Q: The target is the putative HTH-type transcriptional regulator YvdT from Leuconostoc.

Target sequence: MNRQDKKNLTRTKITTVFISLVHQRGFANTRISDITQQAGLSRGTFYVYFLDKYDLLEKLENNLLKHIETLSTLTINKTVAWLDNPSGDILSTPSSPYFSLINIFNYLDNNRFFFQTLLSENGDKQFIYKMNRLLDHLFEKLCKNTSDHILQALPSDYTIELLTSSLVSIIDHWLQKANPETPSDVAKILIQSRLFGVYQPA

Starting minibinder: MDYEKLSPHLKALLRRALYGKGLPERQPGKIPDVDRENAIAGLKDLKEIAEALSSSDDASDEEQEQANQLISILDDLRAYYENR

Folding the sequences together gives this model.
């Protein structure tokens, strides 16, 4: 095992123990000594990676949100392309935004405990704010790069607010469910939803 | 001393030790008042951390060497505050 792989394993161990303690006691009641004792690590080892528990929290949140940003940027790009030239069934066309959206929900599901904990009362209220800012930026790019009539029906700041708040609420709801839909099924729910648009019944 | 050669991470740890535990102050160009007893305690704590860093398998050769330089700086700073 090379040095970088060893450092990644140690960082993951610290982070995993940290989030478990935050889940149990809340962030305020989690001490560095509790983290190192439960992880079986020296105090000095913690400080190789982090300045304090606030630095640890910030680095964990930024890492989670960076992955979401990368996957979501791809989805926005695919959404713009599909809205400009819709072709075929969105649920079966490989280049459609549906499959990239599944990857977002796979990442959320694979890291469910981290997201559940950070969004909870025991977690970090600033995490919701950070998610909102990330999604605002991504939906601003969507509105700026498409002429879709539904997205342009309102002033862009209201459209962005509706999309961001709705998506955050849906993600939080899905993360908290005891028996959640699969990532593909929840992605399908979002793609087929008329929630953000108006359509006329036949 | 070789403070300027310390990594950003080690500089941040030293700043935290001098200015208080748990809540780093981020006011560029301004150094808050340093409580003498808190500074002495923070410097002793950071020395223990630096000693652990200098021997850690998780630290690179360069990080271990910088931790050794930090130990020397901490000894001088602790003596300064103890003699004030």
């Amino acid at each position: 095992m090379n040095r970088q792989d060893k450092k990644n394993l140690t960082r993951t161990k610290i982070t995993t123990v940290f989030i478990s303690l935050v889940h149990q006691r809340g962030f305020a009641n989690t001490r560095i000594s509790d983290i190192t004792q439960q992880a079986g690590l020296s105090r000095g080892t913690f400080y190789v990676y982090f300045l304090d528990k606030y630095d640890l929290l910030e680095k964990l949140e930024n890492n989670l949100l960076k992955h979401i940003e990368t996957l979501s940027t791809l989805t926005i790009n695919k959404t713009v392309a599909w809205l400009d030239n819709p072709s075929g069934d969105i649920l079966s066309t490989p280049s459609s935004p549906y499959f990239s959206l599944i990857n977002i929900f796979n990442y959320l599901d694979n890291n469910r405990f981290f997201f559940q904990t950070l969004l909870s009362e025991n977690g970090d209220k600033q995490f919701i704010y950070k998610m909102n800012r990330l999604l605002d930026h991504l939906f601003e790019k969507l509105c700026k790069n498409t002429s879709d009539h539904i997205l342009q029906a309102l002033p862009s700041d209201y459209t962005i607010e509706l999309l961001t708040s709705s998506l955050v609420s849906i993600i939080d709801h899905w993360l908290q469910k005891a028996n959640p839909e699969t990532p593909s099924d929840v992605a399908k729910i979002l793609i087929q939803s008329r929630l953000f648009g108006v359509y006329q019944p036949a | 001393m070789d403070y300027e050669k310390l990594s950003p991470h080690l500089k941040a740890l030293l700043r935290r030790a001098l200015y208080g535990k748990g809540l780093p102050e981020r006011q560029p160009g301004k150094i808050p008042d340093v409580d003498r007893e808190n500074a002495i305690a923070g410097l002793k704590d950071l020395k223990e951390i630096a000693e652990a860093l200098s021997s850690s398998d998780d630290a690179s050769d360069e990080e271990q060497e910088q931790a050794n330089q930090l130990i020397s700086i901490l000894d001088d700073l602790r003596a300064y505050y103890e003699n004030r």

All structures and binding effects here come from computation, not measurement.

The first trial mutates the binder with Ala52→Val in helix 2 and Ala59→Ile in the following loop. These alanines only graze the target's Gly44 and Arg3, respectively. What happens?

A: Predicted affinity is lower, and no reliable bound arrangement emerges. The branched side chains may need more room, but their effects cannot be separated. The starting design remains the parent.

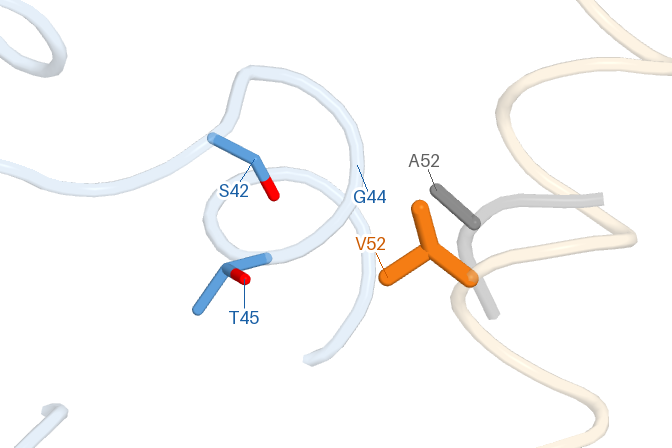
Ala52→Val near the target's Ser42, Gly44 and Thr45, with the old side chain gray, the new one orange and target residues blue. In every panel, a dashed line is a polar contact in that particular model; the text follows the consensus of the predictions, so the two can differ.

Q: What about Leu53→Ala in helix 2, where leucine packs against the target's Tyr47 and Val48?

A: The predicted effect is negative, so the parent stays. The binder's placement becomes uncertain, probably because alanine is too short to cover that hydrophobic patch.

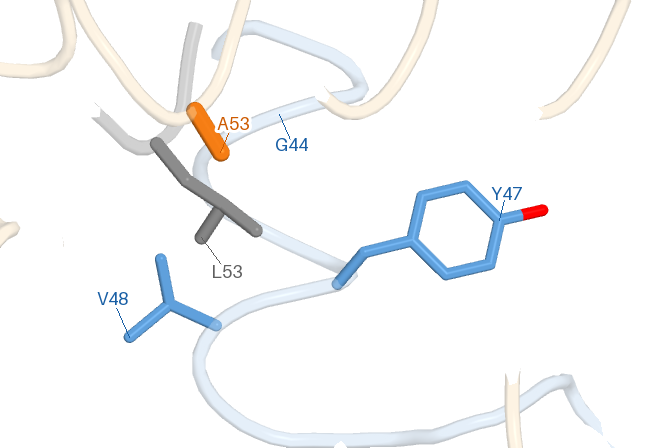
Leu53→Ala beside the target's Gly44, Tyr47 and Val48.

Q: Leu74, in helix 3, has no steady contact with the target. How does Leu74→Ala fare?

A: Predicted affinity is higher, making this the new parent. Ala74 makes no steady contact either, but the binder's Asp58 gains a backbone hydrogen bond to the target's Arg3 and packing against its Val48. The effect seems indirect, perhaps a shift in how the binder's helices settle.

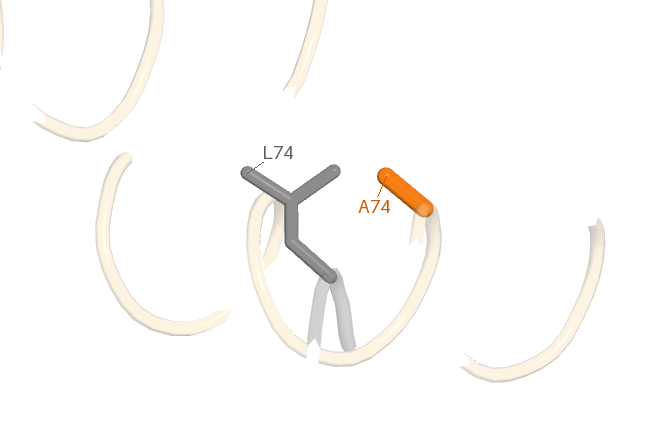
Leu74→Ala, with no target residue close enough to show.

Q: The next trial pairs His9→Trp in helix 1 with Leu53→Met. His9 hydrogen-bonds to the target's Tyr47 backbone and packs against Phe50 and Leu51; Leu53 rests on its Tyr47 and Val48. The result?

A: Together they have a negative predicted effect and are dropped. Trp9 keeps the histidine's contacts and adds the target's Tyr49, while Met53 trades Val48 for Gly44. The binder's Asp58 also leaves Val48. Poorer coverage of that valine may matter, though neither mutation is isolated.

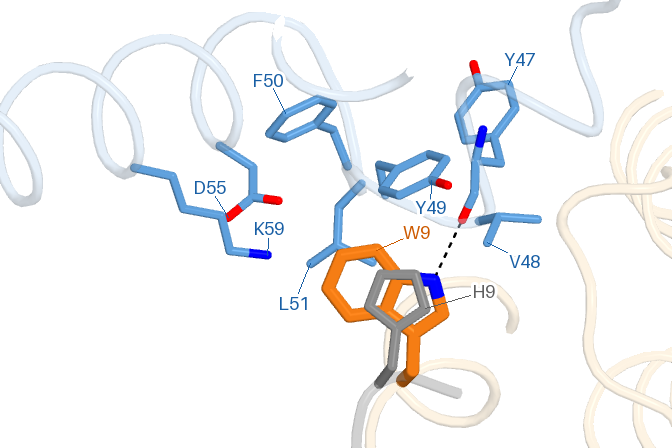
His9→Trp beside the target's Tyr47, Tyr49, Phe50 and Leu51.

Q: And Leu13→Phe in helix 1, where leucine lies against the target's Leu51?

A: Predicted affinity is about the same, so the parent stands. The ring reaches the target's Tyr47 as well as Leu51, and the binder's His9 gains a hydrogen bond to the Val48 backbone. However, the binder's Asp58 loses the target's Arg3, Thr10 and Val48, so gains and losses may cancel.

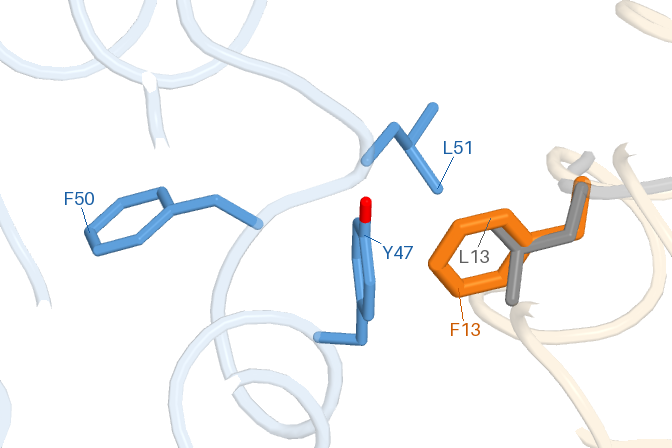
Leu13→Phe near the target's Tyr47, Phe50 and Leu51.

Q: Ala12, also in helix 1, packs against the target's Leu51. What does Ala12→Gly do?

A: It has a positive predicted effect and is carried forward. Gly12 hardly meets Leu51, but the binder's His9 now packs against the target's Val48 and hydrogen-bonds to its backbone. Glycine usually destabilizes helices, yet removing the methyl group here may let helix 1 sit closer.

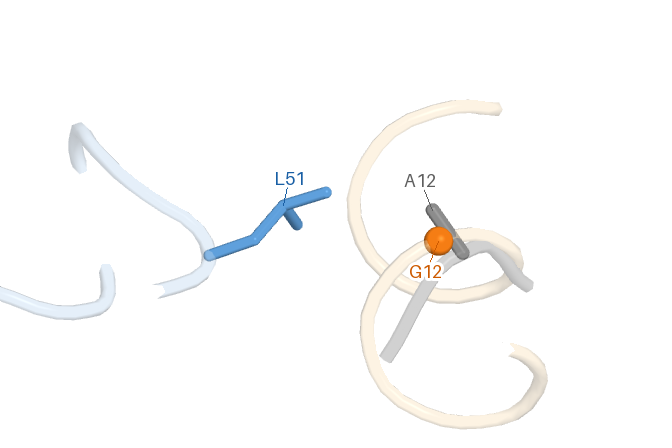
Ala12→Gly opposite the target's Leu51.

Q: The binder's loop residue Asp58 hydrogen-bonds to the target's Thr10 and Tyr49, and through backbone to Arg3. It also packs against Thr45 and Tyr49. How about Asp58→Glu?

A: The predicted effect is roughly neutral, and aspartate stays. Glutamate keeps the Thr10 and Tyr49 bonds and reaches the target's Val48, but loses Arg3; the binder's His9 loses its bond to Val48. Either carboxylate seems able to serve this polar site.

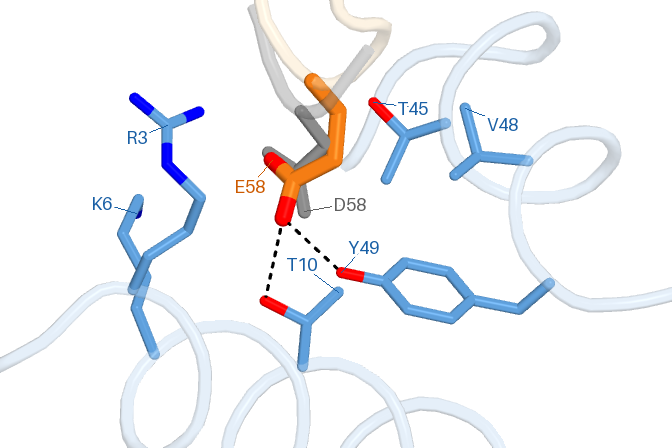
Asp58→Glu among the target's Arg3, Thr10, Thr45, Val48 and Tyr49.

Q: Gly12 just brushes the target's Leu51. What follows from Gly12→Ile?

A: Predicted affinity is far lower, so the parent keeps glycine. Isoleucine packs against Leu51, but the binder's His9 loses its hold on the target's Val48. The added bulk probably props helix 1 away.

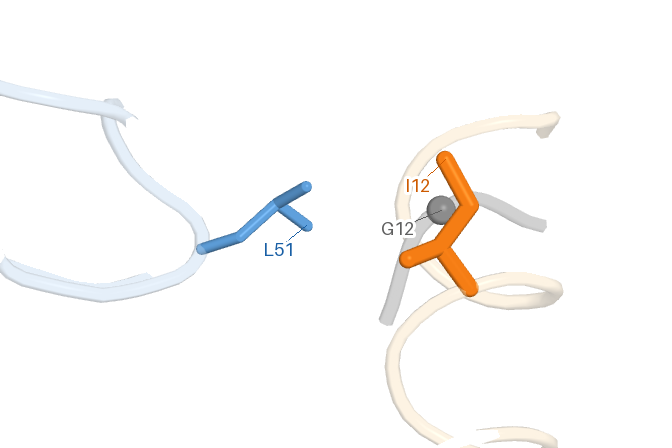
Gly12→Ile opposite the target's Leu51.

Q: Now take His9→Lys with Gln69→Glu. His9 bonds to the target's Tyr47 and Val48 backbone and packs against Val48, Phe50 and Leu51. Gln69, in helix 3, has no steady target contact.

A: The predicted effect is strongly negative, and neither is kept. The complex has no dependable modelled arrangement. Flexible, charged lysine may be a poor substitute for a ring against hydrophobic residues, although Glu69 could contribute too.

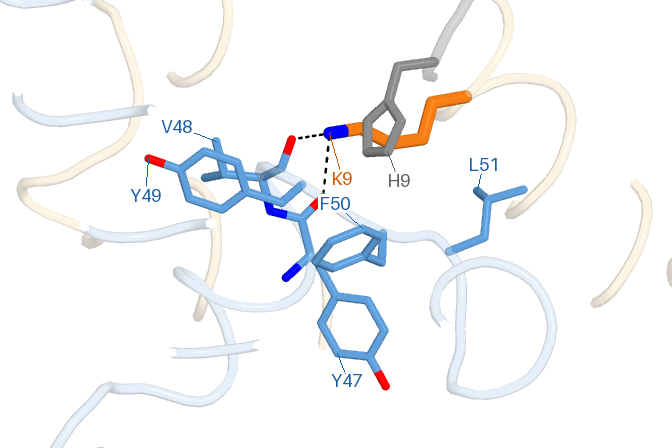
His9→Lys beside the target's stretch from Tyr47 to Leu51.

Q: What about two loop mutations, Lys21→Ile and Asp58→Leu? Lys21 packs against the target's Tyr54, while Asp58 hydrogen-bonds to its Arg3, Thr10 and Tyr49.

A: The pair gives much lower predicted affinity and is discarded. Ile21 has no steady target contact, and Leu58 leans on the target's Lys6 and Thr10 without those hydrogen bonds. The binder's His9 and Leu53 also lose the target's Val48 and Tyr47, respectively. Removing the carboxylate is a plausible cause, but so is losing Tyr54.

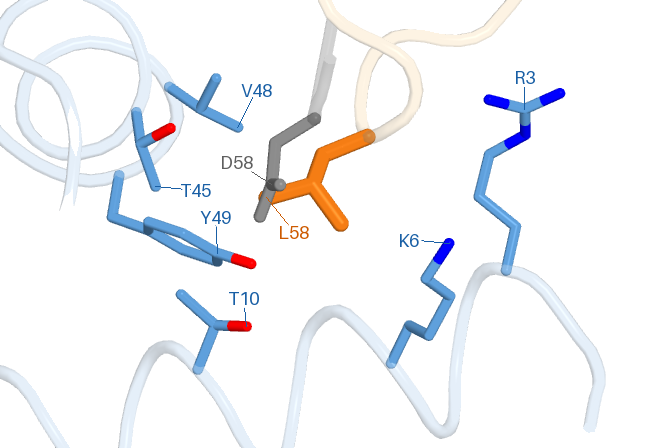
Asp58→Leu among the target's Arg3, Lys6, Thr10 and Tyr49.

Q: How does Gly12→Val go, again at the glancing contact with the target's Leu51?

A: Its predicted effect is strongly negative, leaving the parent unchanged. Valine packs against Leu51, while the binder's Arg16 loses that contact and its His9 loses the target's Val48. With glycine ahead of alanine, and valine and isoleucine far behind, space here appears tight.

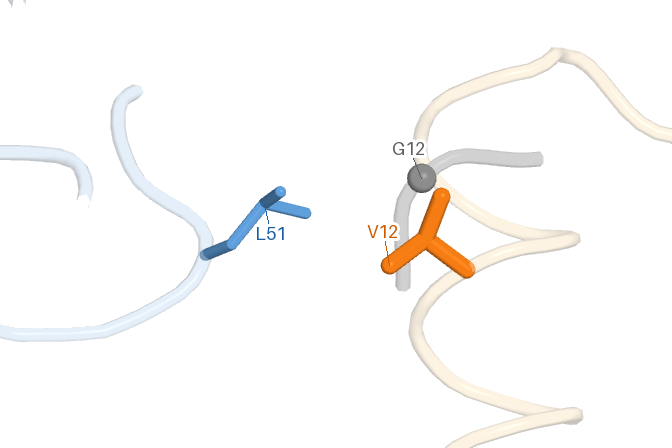
Gly12→Val opposite the target's Leu51.

Q: Another trial combines Glu48→Tyr in helix 2 with Ala59→Ile. Glu48 lightly touches the target's Arg43, and Ala59 skims its Arg3 and Val48. What is the outcome?

A: Predicted affinity ends up much lower, so both are left behind. Tyr48 packs against Arg43, and Ile59 only skims Val48. The binder's Ser56 loses a hydrogen bond to the target's Thr45, and its His9 loses Val48. Crowding or the missing negative charge near Arg43 could be responsible.

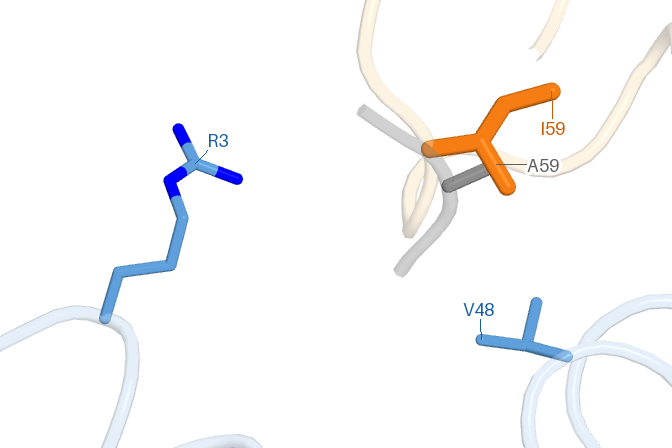
Ala59→Ile near the target's Arg3 and Val48.

Q: And Leu53→Phe, where leucine sits against the target's Tyr47 and Val48?

A: This gives higher predicted affinity and becomes the parent. Phenylalanine has the same partners, but its broad aromatic face probably covers them more fully.

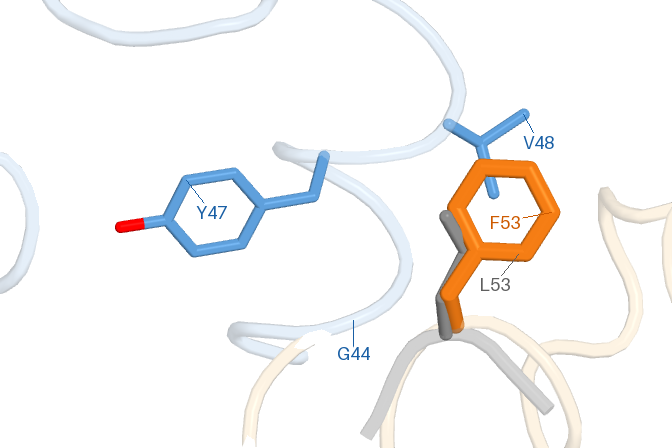
Leu53→Phe beside the target's Gly44, Tyr47 and Val48.

Q: Consider Leu10→Met with Lys21→Pro. Leu10, in helix 1, has no steady target contact, and Lys21 packs against the target's Tyr54.

A: The predicted effect is positive, and both join the parent. Met10 also lacks steady contact and Pro21 still meets Tyr54, so the contacts do not explain the gain. Proline might stiffen the loop or fit well against the aromatic ring, but neither mutation can be credited alone.

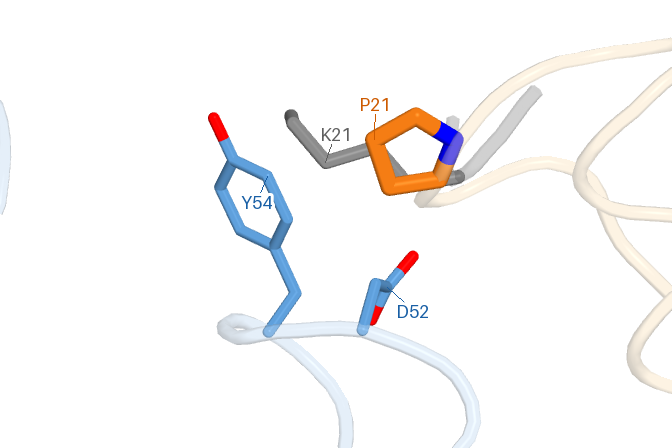
Lys21→Pro near the target's Asp52 and Tyr54.

Q: What does Phe53→Thr do to the ring's site on the target's Tyr47 and Val48?

A: Predicted affinity is lower, so phenylalanine stays. Threonine hydrogen-bonds to the target's Gly44 backbone but gives up the packing. The binder's His9 and Arg16 gain bonds to the target's Val48 and Leu51 backbone, respectively, which apparently cannot replace the hydrophobic cover.

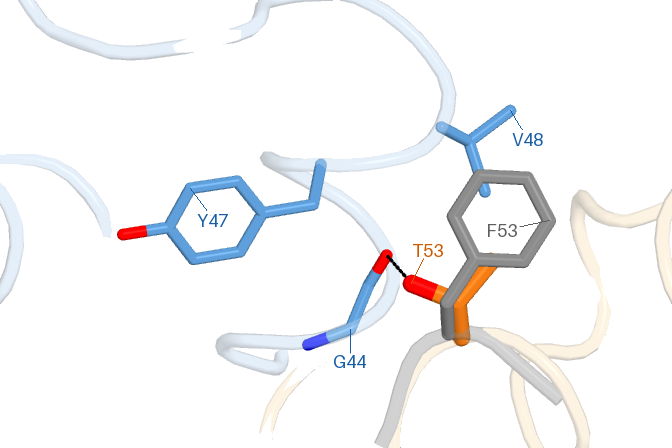
Phe53→Thr beside the target's Gly44, Tyr47 and Val48.

Q: Which design is best overall?

A: The one carrying Leu10→Met, Ala12→Gly, Lys21→Pro, Leu53→Phe and Leu74→Ala. Its predicted affinity is far higher than the starting design's, and its interface is modelled with confidence.

Its sequence: MDYEKLSPHMKGLLRRALYGPGLPERQPGKIPDVDRENAIAGLKDLKEIAEAFSSSDDASDEEQEQANQLISIADDLRAYYENR

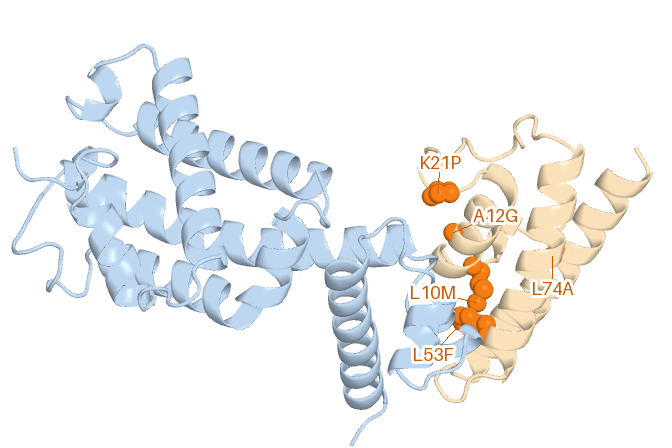
The final complex, with the target pale blue, the binder pale orange and side chains that differ from the start as orange spheres.

Q: What does this target want from a binder?

A: The predictions favor hydrophobic cover for the target's Tyr47, Val48 and Leu51. Phenylalanine does best among the residues tried at binder position 53, with Ile49 also on Tyr47. The binder's Leu13, or a phenylalanine there, meets Leu51, and glycine at 12 appears to leave needed room. Its His9 combines ring packing with a hydrogen bond to the target's Tyr47 backbone, while its Pro21 rests on the target's Tyr54.

Around this core, the predictions favor polar partners, including aspartate or glutamate at binder position 58 for the target's Tyr49. In the final model, the binder's Ser56 hydrogen-bonds to the target's Thr45, and its Arg16, Glu48 and Glu63 form salt bridges with the target's Asp52, Arg43 and Lys7, respectively, though none is tested alone.

The clearest things to avoid are branched side chains at binder position 12 and small ones at 53. Replacing the binder's His9, putting leucine at 58, or adding bulk at 48, 52 or 59 also looks unfavorable in the predictions, but that evidence comes only from paired mutations.